# Mutational analysis of a minibinder against the DjlA N-terminal domain

An aspartate at the start of a helix, with its carboxylate and backbone both open to hydrogen bonding, marks the site examined here. It belongs to the target, a co-chaperone DjlA N-terminal domain-containing protein from Bacteroidota. All structures were predicted, and every outcome was computed from their interfaces rather than measured.

Target sequence: MNHWTKNHFLIYLYIVLAEADFNISKAEMKKIETKMKKHISNENEFHKIFDEAFDLFESQNDAAVADFMLHQASRLCGSKAEIDSIIKDLIEVAFADENESNEETLTLLNIKKILHSVC

Starting binder, a 69-residue minibinder: QRPNDFLWPLFFIVIYLAEKRKKNKNEKIEEELKKAIELAVKIIDEYLKKGEMSERIAKIFLDYLKELR

Folding the sequences together gives this model.
């Protein structure tokens, strides 16, 4: 997946976090779309990227997810500041629906460990 | 449909038990934490043997488990 942009990777990370609570609701998808709006203004482009990222995630076991996150972060993120910005954005989406779950919190901790290992 | 596996859920259990130990140290919690960590290490080793996890990711997770021990 070396054709992936930061937008692909951000949406993928949102999917990993959202799937900690099982299915992604329409409300969760809308929040992800709204957050990505400053990067992706075209709705059809957003859904194309979302579908690609979702299909990939659905094909992966947990080890494949971890390795993929490490590989994409290494390729796309050049600084600790970029990693910290991604984590901040993930936190904002995770808590947007007022129903913070233990699974989302713990999934975010694993994501942080992988991403911080890059820098 | 994602392949069924236990790595993420087992880390959730380890982190939960480590936090519970901070609040209420007792021998049963310590035993359960030790068992959960040993199982997580075993699963990581199985992934490495199958070639399904990189050594770099395994090191990240094993180091994390050492922090929680």
């Amino acid at each position: 997946m070396n054709h992936w942009t930061k937008n692909h990777f951000l949406i993928y990370l949102y999917i990993v976090l959202a799937e900690a609570d099982f299915n992604i609701s329409k409300a969760e998808m809308k929040k992800i779309e709204t957050k990505m709006k400053k990067h992706i203004s075209n709705e059809n482009e957003f859904h194309k990227i979302f579908d690609e990222a979702f299909d990939l995630f659905e094909s992966q076991n947990d080890a494949a997810v971890a390795d993929f996150m490490l590989h994409q972060a290494s390729r796309l993120c050049g600084s600790k500041a970029e990693i910290d910005s991604i984590i901040k954005d993930l936190i904002e989406v995770a808590f947007a629906d007022e129903n913070e779950s233990n699974e989302e919190t713990l999934t975010l901790l694993n994501i942080k460990k992988i991403l911080h290992s890059v820098c | 449909q994602r392949p069924n596996d236990f790595l993420w859920p087992l880390f959730f259990i380890v982190i939960y038990l480590a936090e519970k130990r901070k609040k209420n140290k007792n021998e049963k919690i310590e035993e359960e934490l030790k068992k959960a960590i040993e199982l997580a290490v075993k699963i990581i080793d199985e992934y490495l043997k199958k070639g399904e996890m990189s050594e770099r990711i395994a090191k990240i997770f094993l180091d994390y488990l050492k922090e929680l021990r």

Initially, the binder's N-terminal loop lay along target residues Phe57 to Asp62, the aspartate in question. Its first helix reached target Ala66 and Leu106, and its third covered target Leu70 and Lys113. Each step introduced several mutations into the parent sequence, the best design up to that point.

## Trp8Phe/Tyr47Phe/Ile60Val

Trp8Phe/Tyr47Phe/Ile60Val was predicted to be beneficial and became the parent sequence. Binder Phe8 kept the backbone hydrogen bond to target Asp62 and still touched Ala66, exchanging Met69 and Asn110 for Val65. The smaller ring may have fitted this largely nonpolar patch better, although its contribution was not isolated. Binder Phe47 left target Ala63, and Val60 retained only target Ser117.

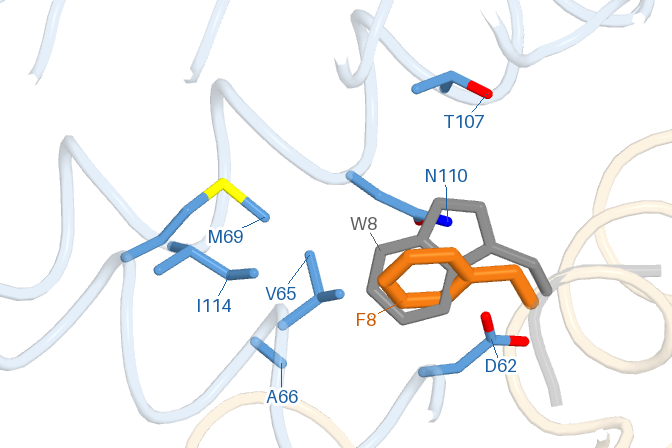
Trp8Phe is shown near target Asp62, Val65 and Ala66, with the old side chain gray, the new one orange and target residues blue. The close-ups each come from a single predicted structure, whose polar contacts are dashed; some don't hold up in repeat predictions, and the text doesn't count them.

## Asp5Arg/Phe6Asn/Leu17Phe/Tyr64Phe

The predicted effect of Asp5Arg/Phe6Asn/Leu17Phe/Tyr64Phe was strongly negative. Binder Arg5 hydrogen-bonded to the backbone of target Phe57, Glu58 and Gln60, while binder Arg2 lost its hold on the first two, suggesting that the arginines competed. Binder Asn6 gained a backbone bond to target Asp62, Phe64 stayed against target Lys113, and position 17 remained outside the interface.

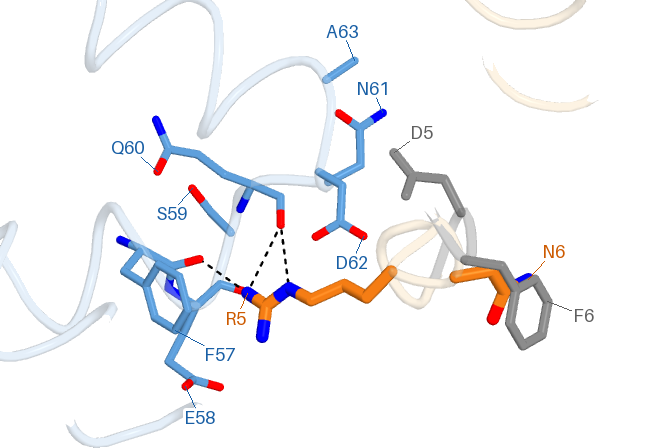
Asp5Arg and Phe6Asn are shown beside target Phe57 to Ala63.

## Pro3Met/Phe11Tyr/Val60Pro

Pro3Met/Phe11Tyr/Val60Pro was predicted to be severely deleterious, and the binder could not be placed reliably. Binder Pro3 had rested on target Ser59, Gln60 and Asn61, whereas Phe11 had only grazed target Asn110. Removing a proline may have loosened the loop, and adding one probably disturbed the third helix.

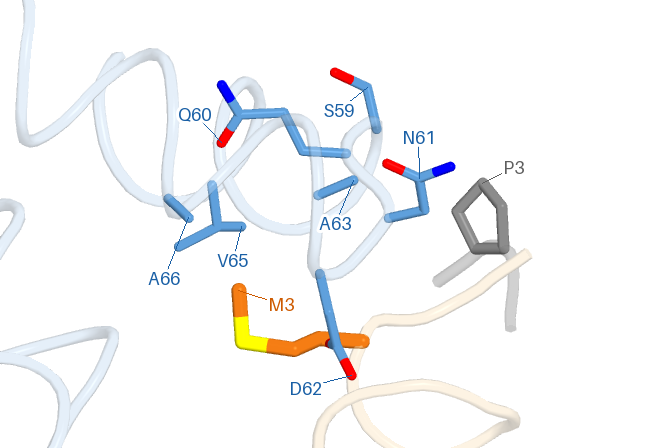
Pro3Met is overlaid on the parent's pose near target Ser59, Gln60 and Asn61.

## Pro3Lys/Ile15Val/Arg56Lys

With Pro3Lys/Ile15Val/Arg56Lys, the binder was predicted to bind much more weakly. Lys3 touched only target Asn61, and neighbouring Arg2 lost bonds to the target backbone, again consistent with proline organizing the loop. Binder Val15 stayed on target Leu106, while Lys56 kept target Leu70 but lost the hydrogen bond to Ser74.

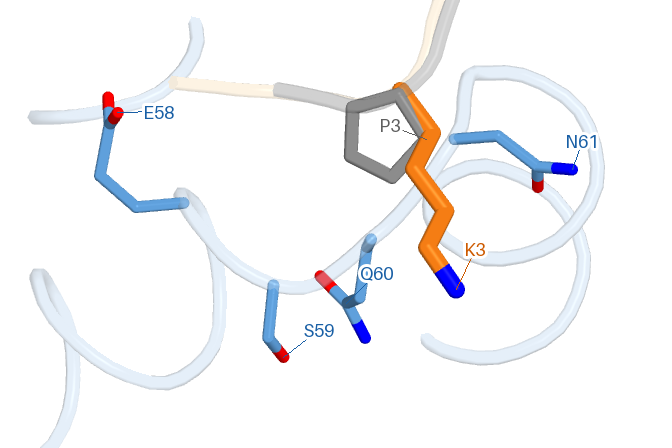
Pro3Lys is shown against target Glu58 to Asn61.

## Phe11Leu/Phe12Asn/Arg56Glu/Ile57Leu

Phe11Leu/Phe12Asn/Arg56Glu/Ile57Leu had a positive predicted effect and was carried forward. Binder Asn12 remained against target Leu106 and traded contact with Thr107 for a hydrogen bond to Asn110, a plausible benefit of pairing two amides. Binder Glu56 and Leu57 both touched target Leu70, though the Ser74 bond and Leu57's reach to target Ile114 were absent. Leu11 stayed peripheral, and binder Ile15 and Tyr16 gained target Leu109 and Leu106, respectively.

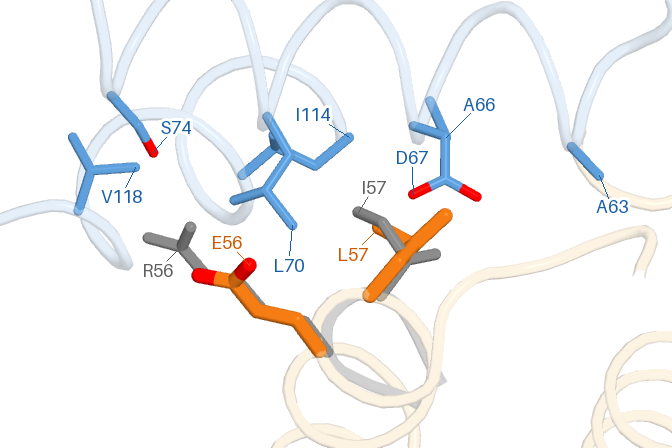
Ile57Leu and Arg56Glu are shown near target Ala66, Asp67, Leu70 and Ser74.

## Tyr16Met/Ser54Tyr/Leu57Met/Phe61Val

Tyr16Met/Ser54Tyr/Leu57Met/Phe61Val was predicted to be highly deleterious, leaving no dependable model of the complex. All four binder positions had touched the target. Ser54 had bonded to target Asp67 through both backbone and hydroxyl, a compact arrangement that tyrosine probably could not reproduce, though the other mutations may have contributed.

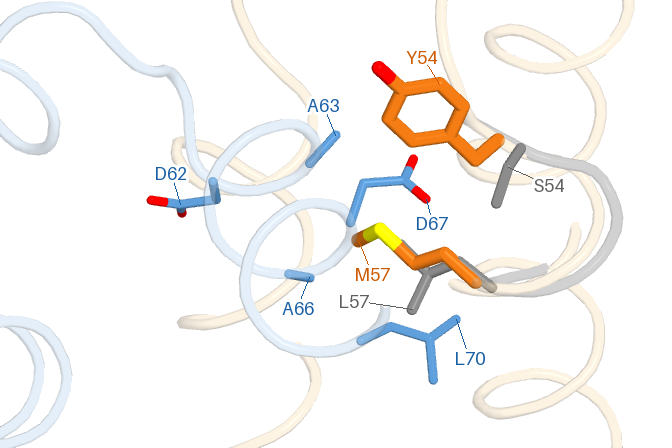
Leu57Met and Ser54Tyr are overlaid on the parent's pose near target Ala66, Asp67 and Leu70.

## Asp5Lys/Glu19Leu/Leu39Asn

The Asp5Lys/Glu19Leu/Leu39Asn variant was predicted to bind more weakly. Binder Lys5 removed a like-charge pairing with target Asp62, but also the hydrogen bonds to Asn61 and the nearby target backbone. Binder Leu19 only brushed target Leu106 and Leu109. Asn39 lay away from the target, where replacing a helical leucine might have destabilized the fold.

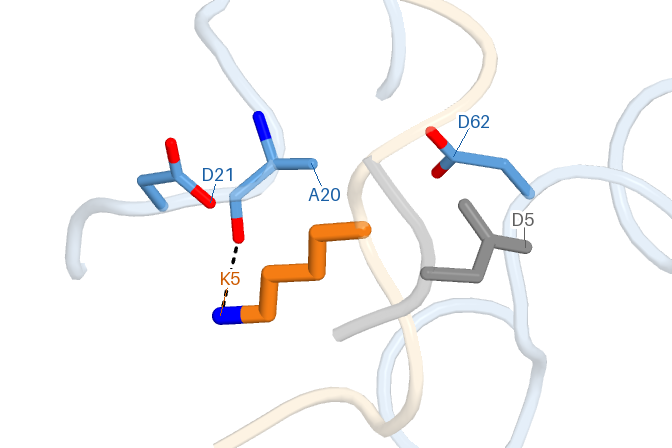
Asp5Lys is shown near target Ala20, Asp21 and Asp62, with the parent overlaid on the new pose.

## Asp5His/Ser54Lys/Glu67Asp

For Asp5His/Ser54Lys/Glu67Asp, the predicted effect was markedly negative. Binder His5 turned to target Phe22, and Lys54 replaced serine's hydrogen bonds to target Asp67 with a salt bridge. Binder Asp67, shorter than glutamate, no longer reached target Lys113. The new charge pair apparently did not offset these losses.

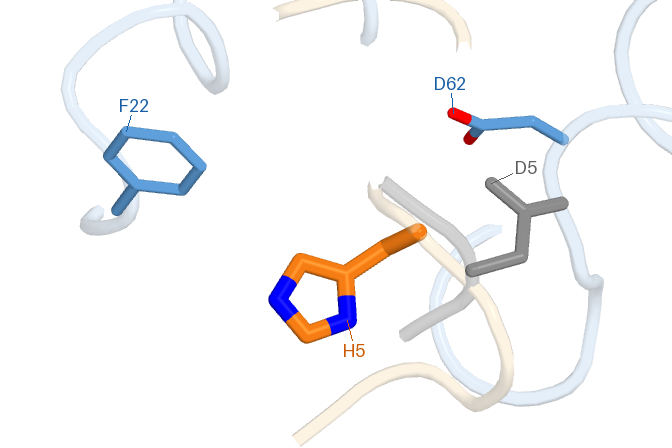
Asp5His is shown near target Phe22 and Asp62, with the parent overlaid on the new pose.

## Pro3Leu/Asn12Ser/Glu56Gln

Pro3Leu/Asn12Ser/Glu56Gln was predicted to be strongly deleterious, and its binding mode was uncertain. The binder again lacked its loop proline, and Ser12 may have been too short to reach target Asn110. Position 56, previously on target Leu70, lost its charge but kept its size.

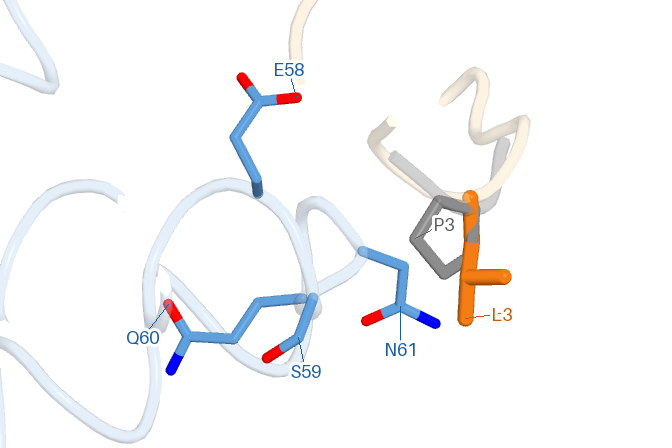
Pro3Leu is shown beside target Glu58 to Asn61.

## Phe6Ser/Leu10Ala/Ile15Thr

Phe6Ser/Leu10Ala/Ile15Thr was predicted to bind more tightly and replaced the parent sequence. Neither Ser6 nor Ala10 touched the target steadily, and binder Thr15 kept target Leu106 but not Leu109. Binder Gln1 gained a backbone bond to target Glu58, while Asp5 lost hydrogen bonds and Glu67 its salt bridge. These contacts did not explain the gain.

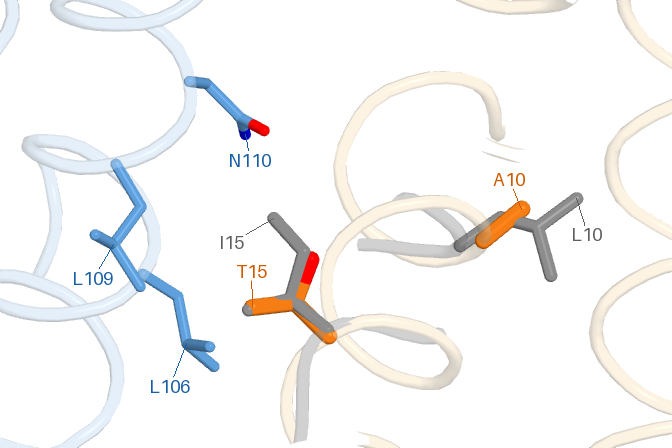
Ile15Thr and Leu10Ala are shown with target Leu106, Leu109 and Asn110.

## Asn12Thr/Phe47Glu/Met53Leu

A large negative effect was predicted for Asn12Thr/Phe47Glu/Met53Leu. Binder Thr12 preserved asparagine's contacts, and Leu53 lay against target Ala63. Binder Phe47 had by then settled on that alanine, but Glu47 scarcely reached it, and Ser54 lost its backbone bond to target Asp67. An added carboxylate may have been ill suited to this acidic neighbourhood.

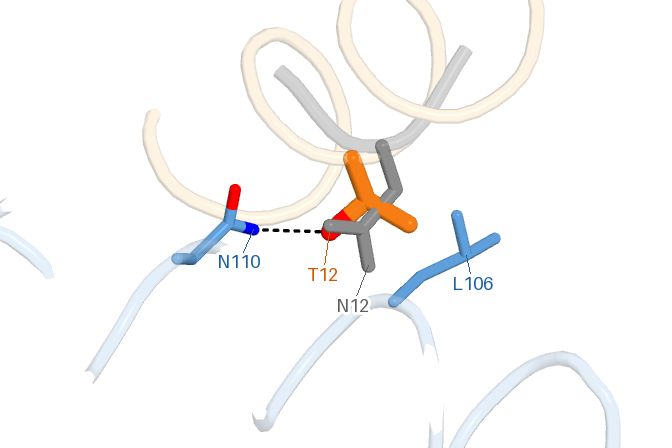
Asn12Thr is shown with target Leu106 and Asn110.

## Asn4Asp/Asp5Lys/Phe61Leu

Asn4Asp/Asp5Lys/Phe61Leu was predicted to be beneficial and became the parent sequence. Binder Asp4 and Leu7 gained backbone hydrogen bonds to target Asp62, and Phe8 reached target Met69, although binder Leu61 withdrew from target Ala66 and Ile114. Lys5 may have relieved repulsion with Asp62, but it had also appeared in a poorer variant, so any benefit seemed to depend on context.

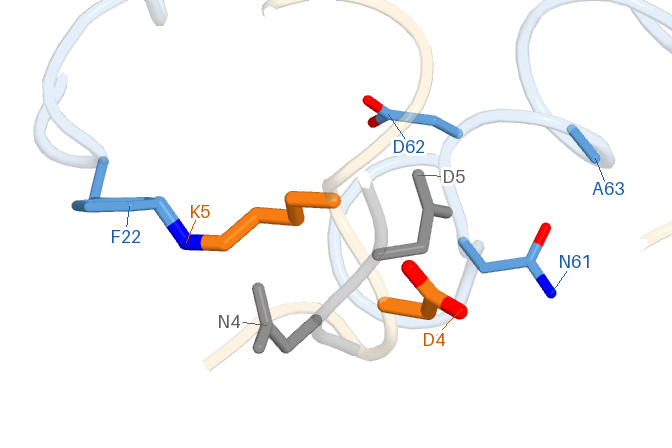
Asp5Lys and Asn4Asp are shown near target Phe22, Asn61, Asp62 and Ala63.

## Leu7Val/Phe8Glu/Leu57Arg

Leu7Val/Phe8Glu/Leu57Arg was predicted to bind far more weakly, with no trustworthy placement. Binder Phe8 and Leu57 had both covered target Ala66, so the mutations put charges against a nonpolar surface. Glu8 would also have approached target Asp62, on which binder Leu7 had rested.

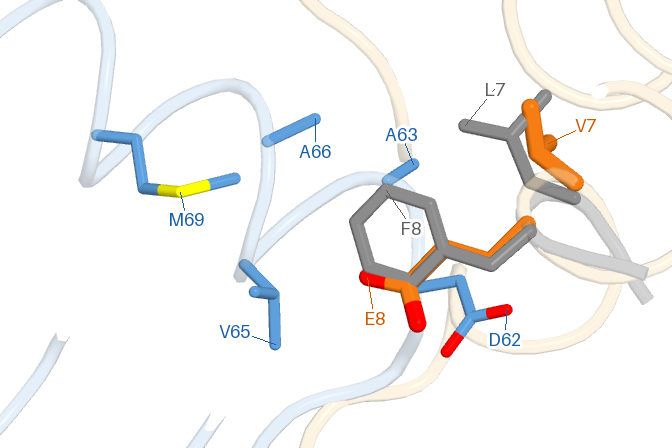
Phe8Glu and Leu7Val are overlaid on the parent's pose near target Asp62, Val65, Ala66 and Met69.

## Gln1Asn/Phe8Tyr/Phe47Tyr

The predicted effect of Gln1Asn/Phe8Tyr/Phe47Tyr was strongly negative. Binder Tyr8 lost target Val65 and Met69, perhaps because its hydroxyl suited them poorly. Binder Asn1 made no lasting contact, and Arg2 lost its interactions with target Phe57, Glu58 and Gln60. A new hydrogen bond from binder Tyr47 to target Asp62 did not compensate.

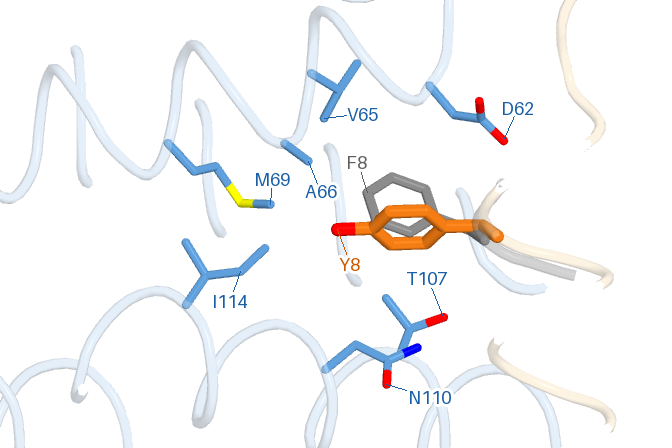
Phe8Tyr is shown near target Asp62, Val65, Ala66 and Met69.

## Thr15Asp/Phe47Tyr/Leu57Gln

Thr15Asp/Phe47Tyr/Leu57Gln was predicted to be neutral and was not retained. Binder Asp15 gave up target Leu106 and a hydrogen bond that threonine had by then formed with Asn110. It paired with target Lys113, while binder Glu67 lost that partner. Binder Gln57 extended to target Leu70 and Ile114, and Tyr47 stayed on target Ala63, so gains and losses may have cancelled.

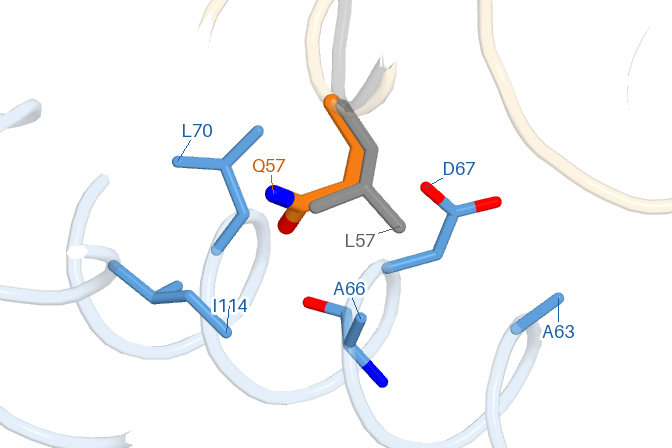
Leu57Gln is shown with target Ala66, Asp67, Leu70 and Ile114.

## Asp4Ser/Leu7Val/Leu11Tyr

Asp4Ser/Leu7Val/Leu11Tyr was predicted to be highly deleterious. Binder Ser4 and Val7 both lost their backbone bonds to target Asp62, and Phe8 slipped off target Val65 and Met69. Binder Tyr11 gained target Asn110, but its bulk, or valine's poorer fit in a helix, may have displaced the segment.

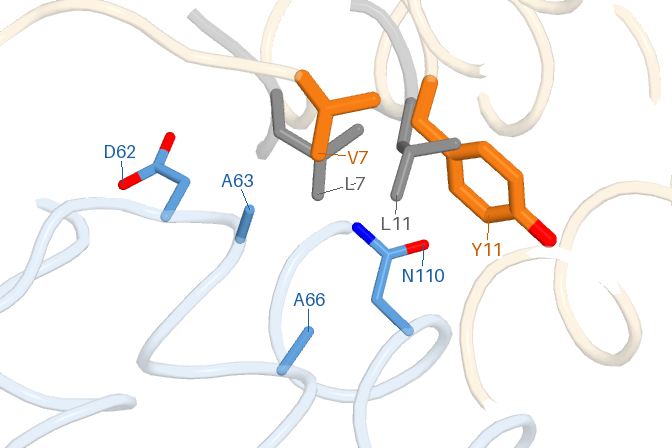
Leu7Val and Leu11Tyr are shown near target Asp62, Ala63, Ala66 and Asn110.

## Requirements of the site

The best design arose from the Asn4Asp/Asp5Lys/Phe61Leu step and was predicted to bind far more tightly than the starting binder.

Final sequence: QRPDKSLFPALNIVTYLAEKRKKNKNEKIEEELKKAIELAVKIIDEFLKKGEMSEELAKVLLDYLKELR

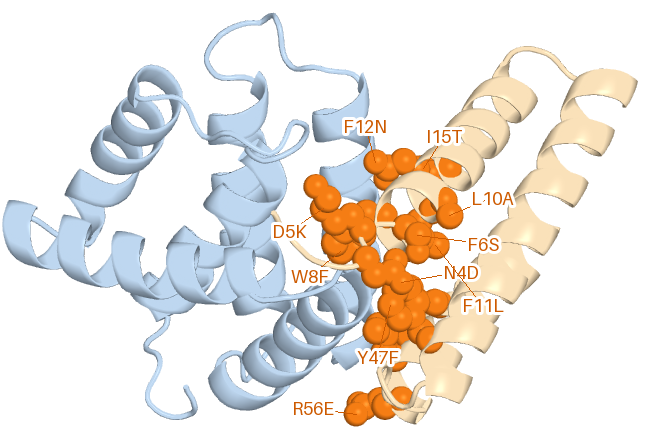
The final complex is shown with the target pale blue, the binder pale orange and the mutated side chains as orange spheres.

Because mutations always came in groups, individual preferences remained inferences. The predictions favored a binder that gripped target Asp62 through the backbone of residues 4, 7 and 8 and a salt bridge from Arg2, with rigid Pro3 against the preceding target loop. They also favored leucine at binder position 7, phenylalanine at 8 over target Val65, Ala66 and Met69, and a small hydrogen-bonding serine at 54 facing target Asp67.

Near target Leu106 and Asn110, the favored designs carried modest polar residues, Asn12 and Thr15. An aromatic ring at binder position 47 and leucine at 57 suited target Ala63 and Ala66, although glutamine at 57 was tolerated in one combination. The predictions argued against replacing binder Pro3, Leu7 or Ser54, introducing charge at positions 8, 47 or 57, or placing proline within the third helix.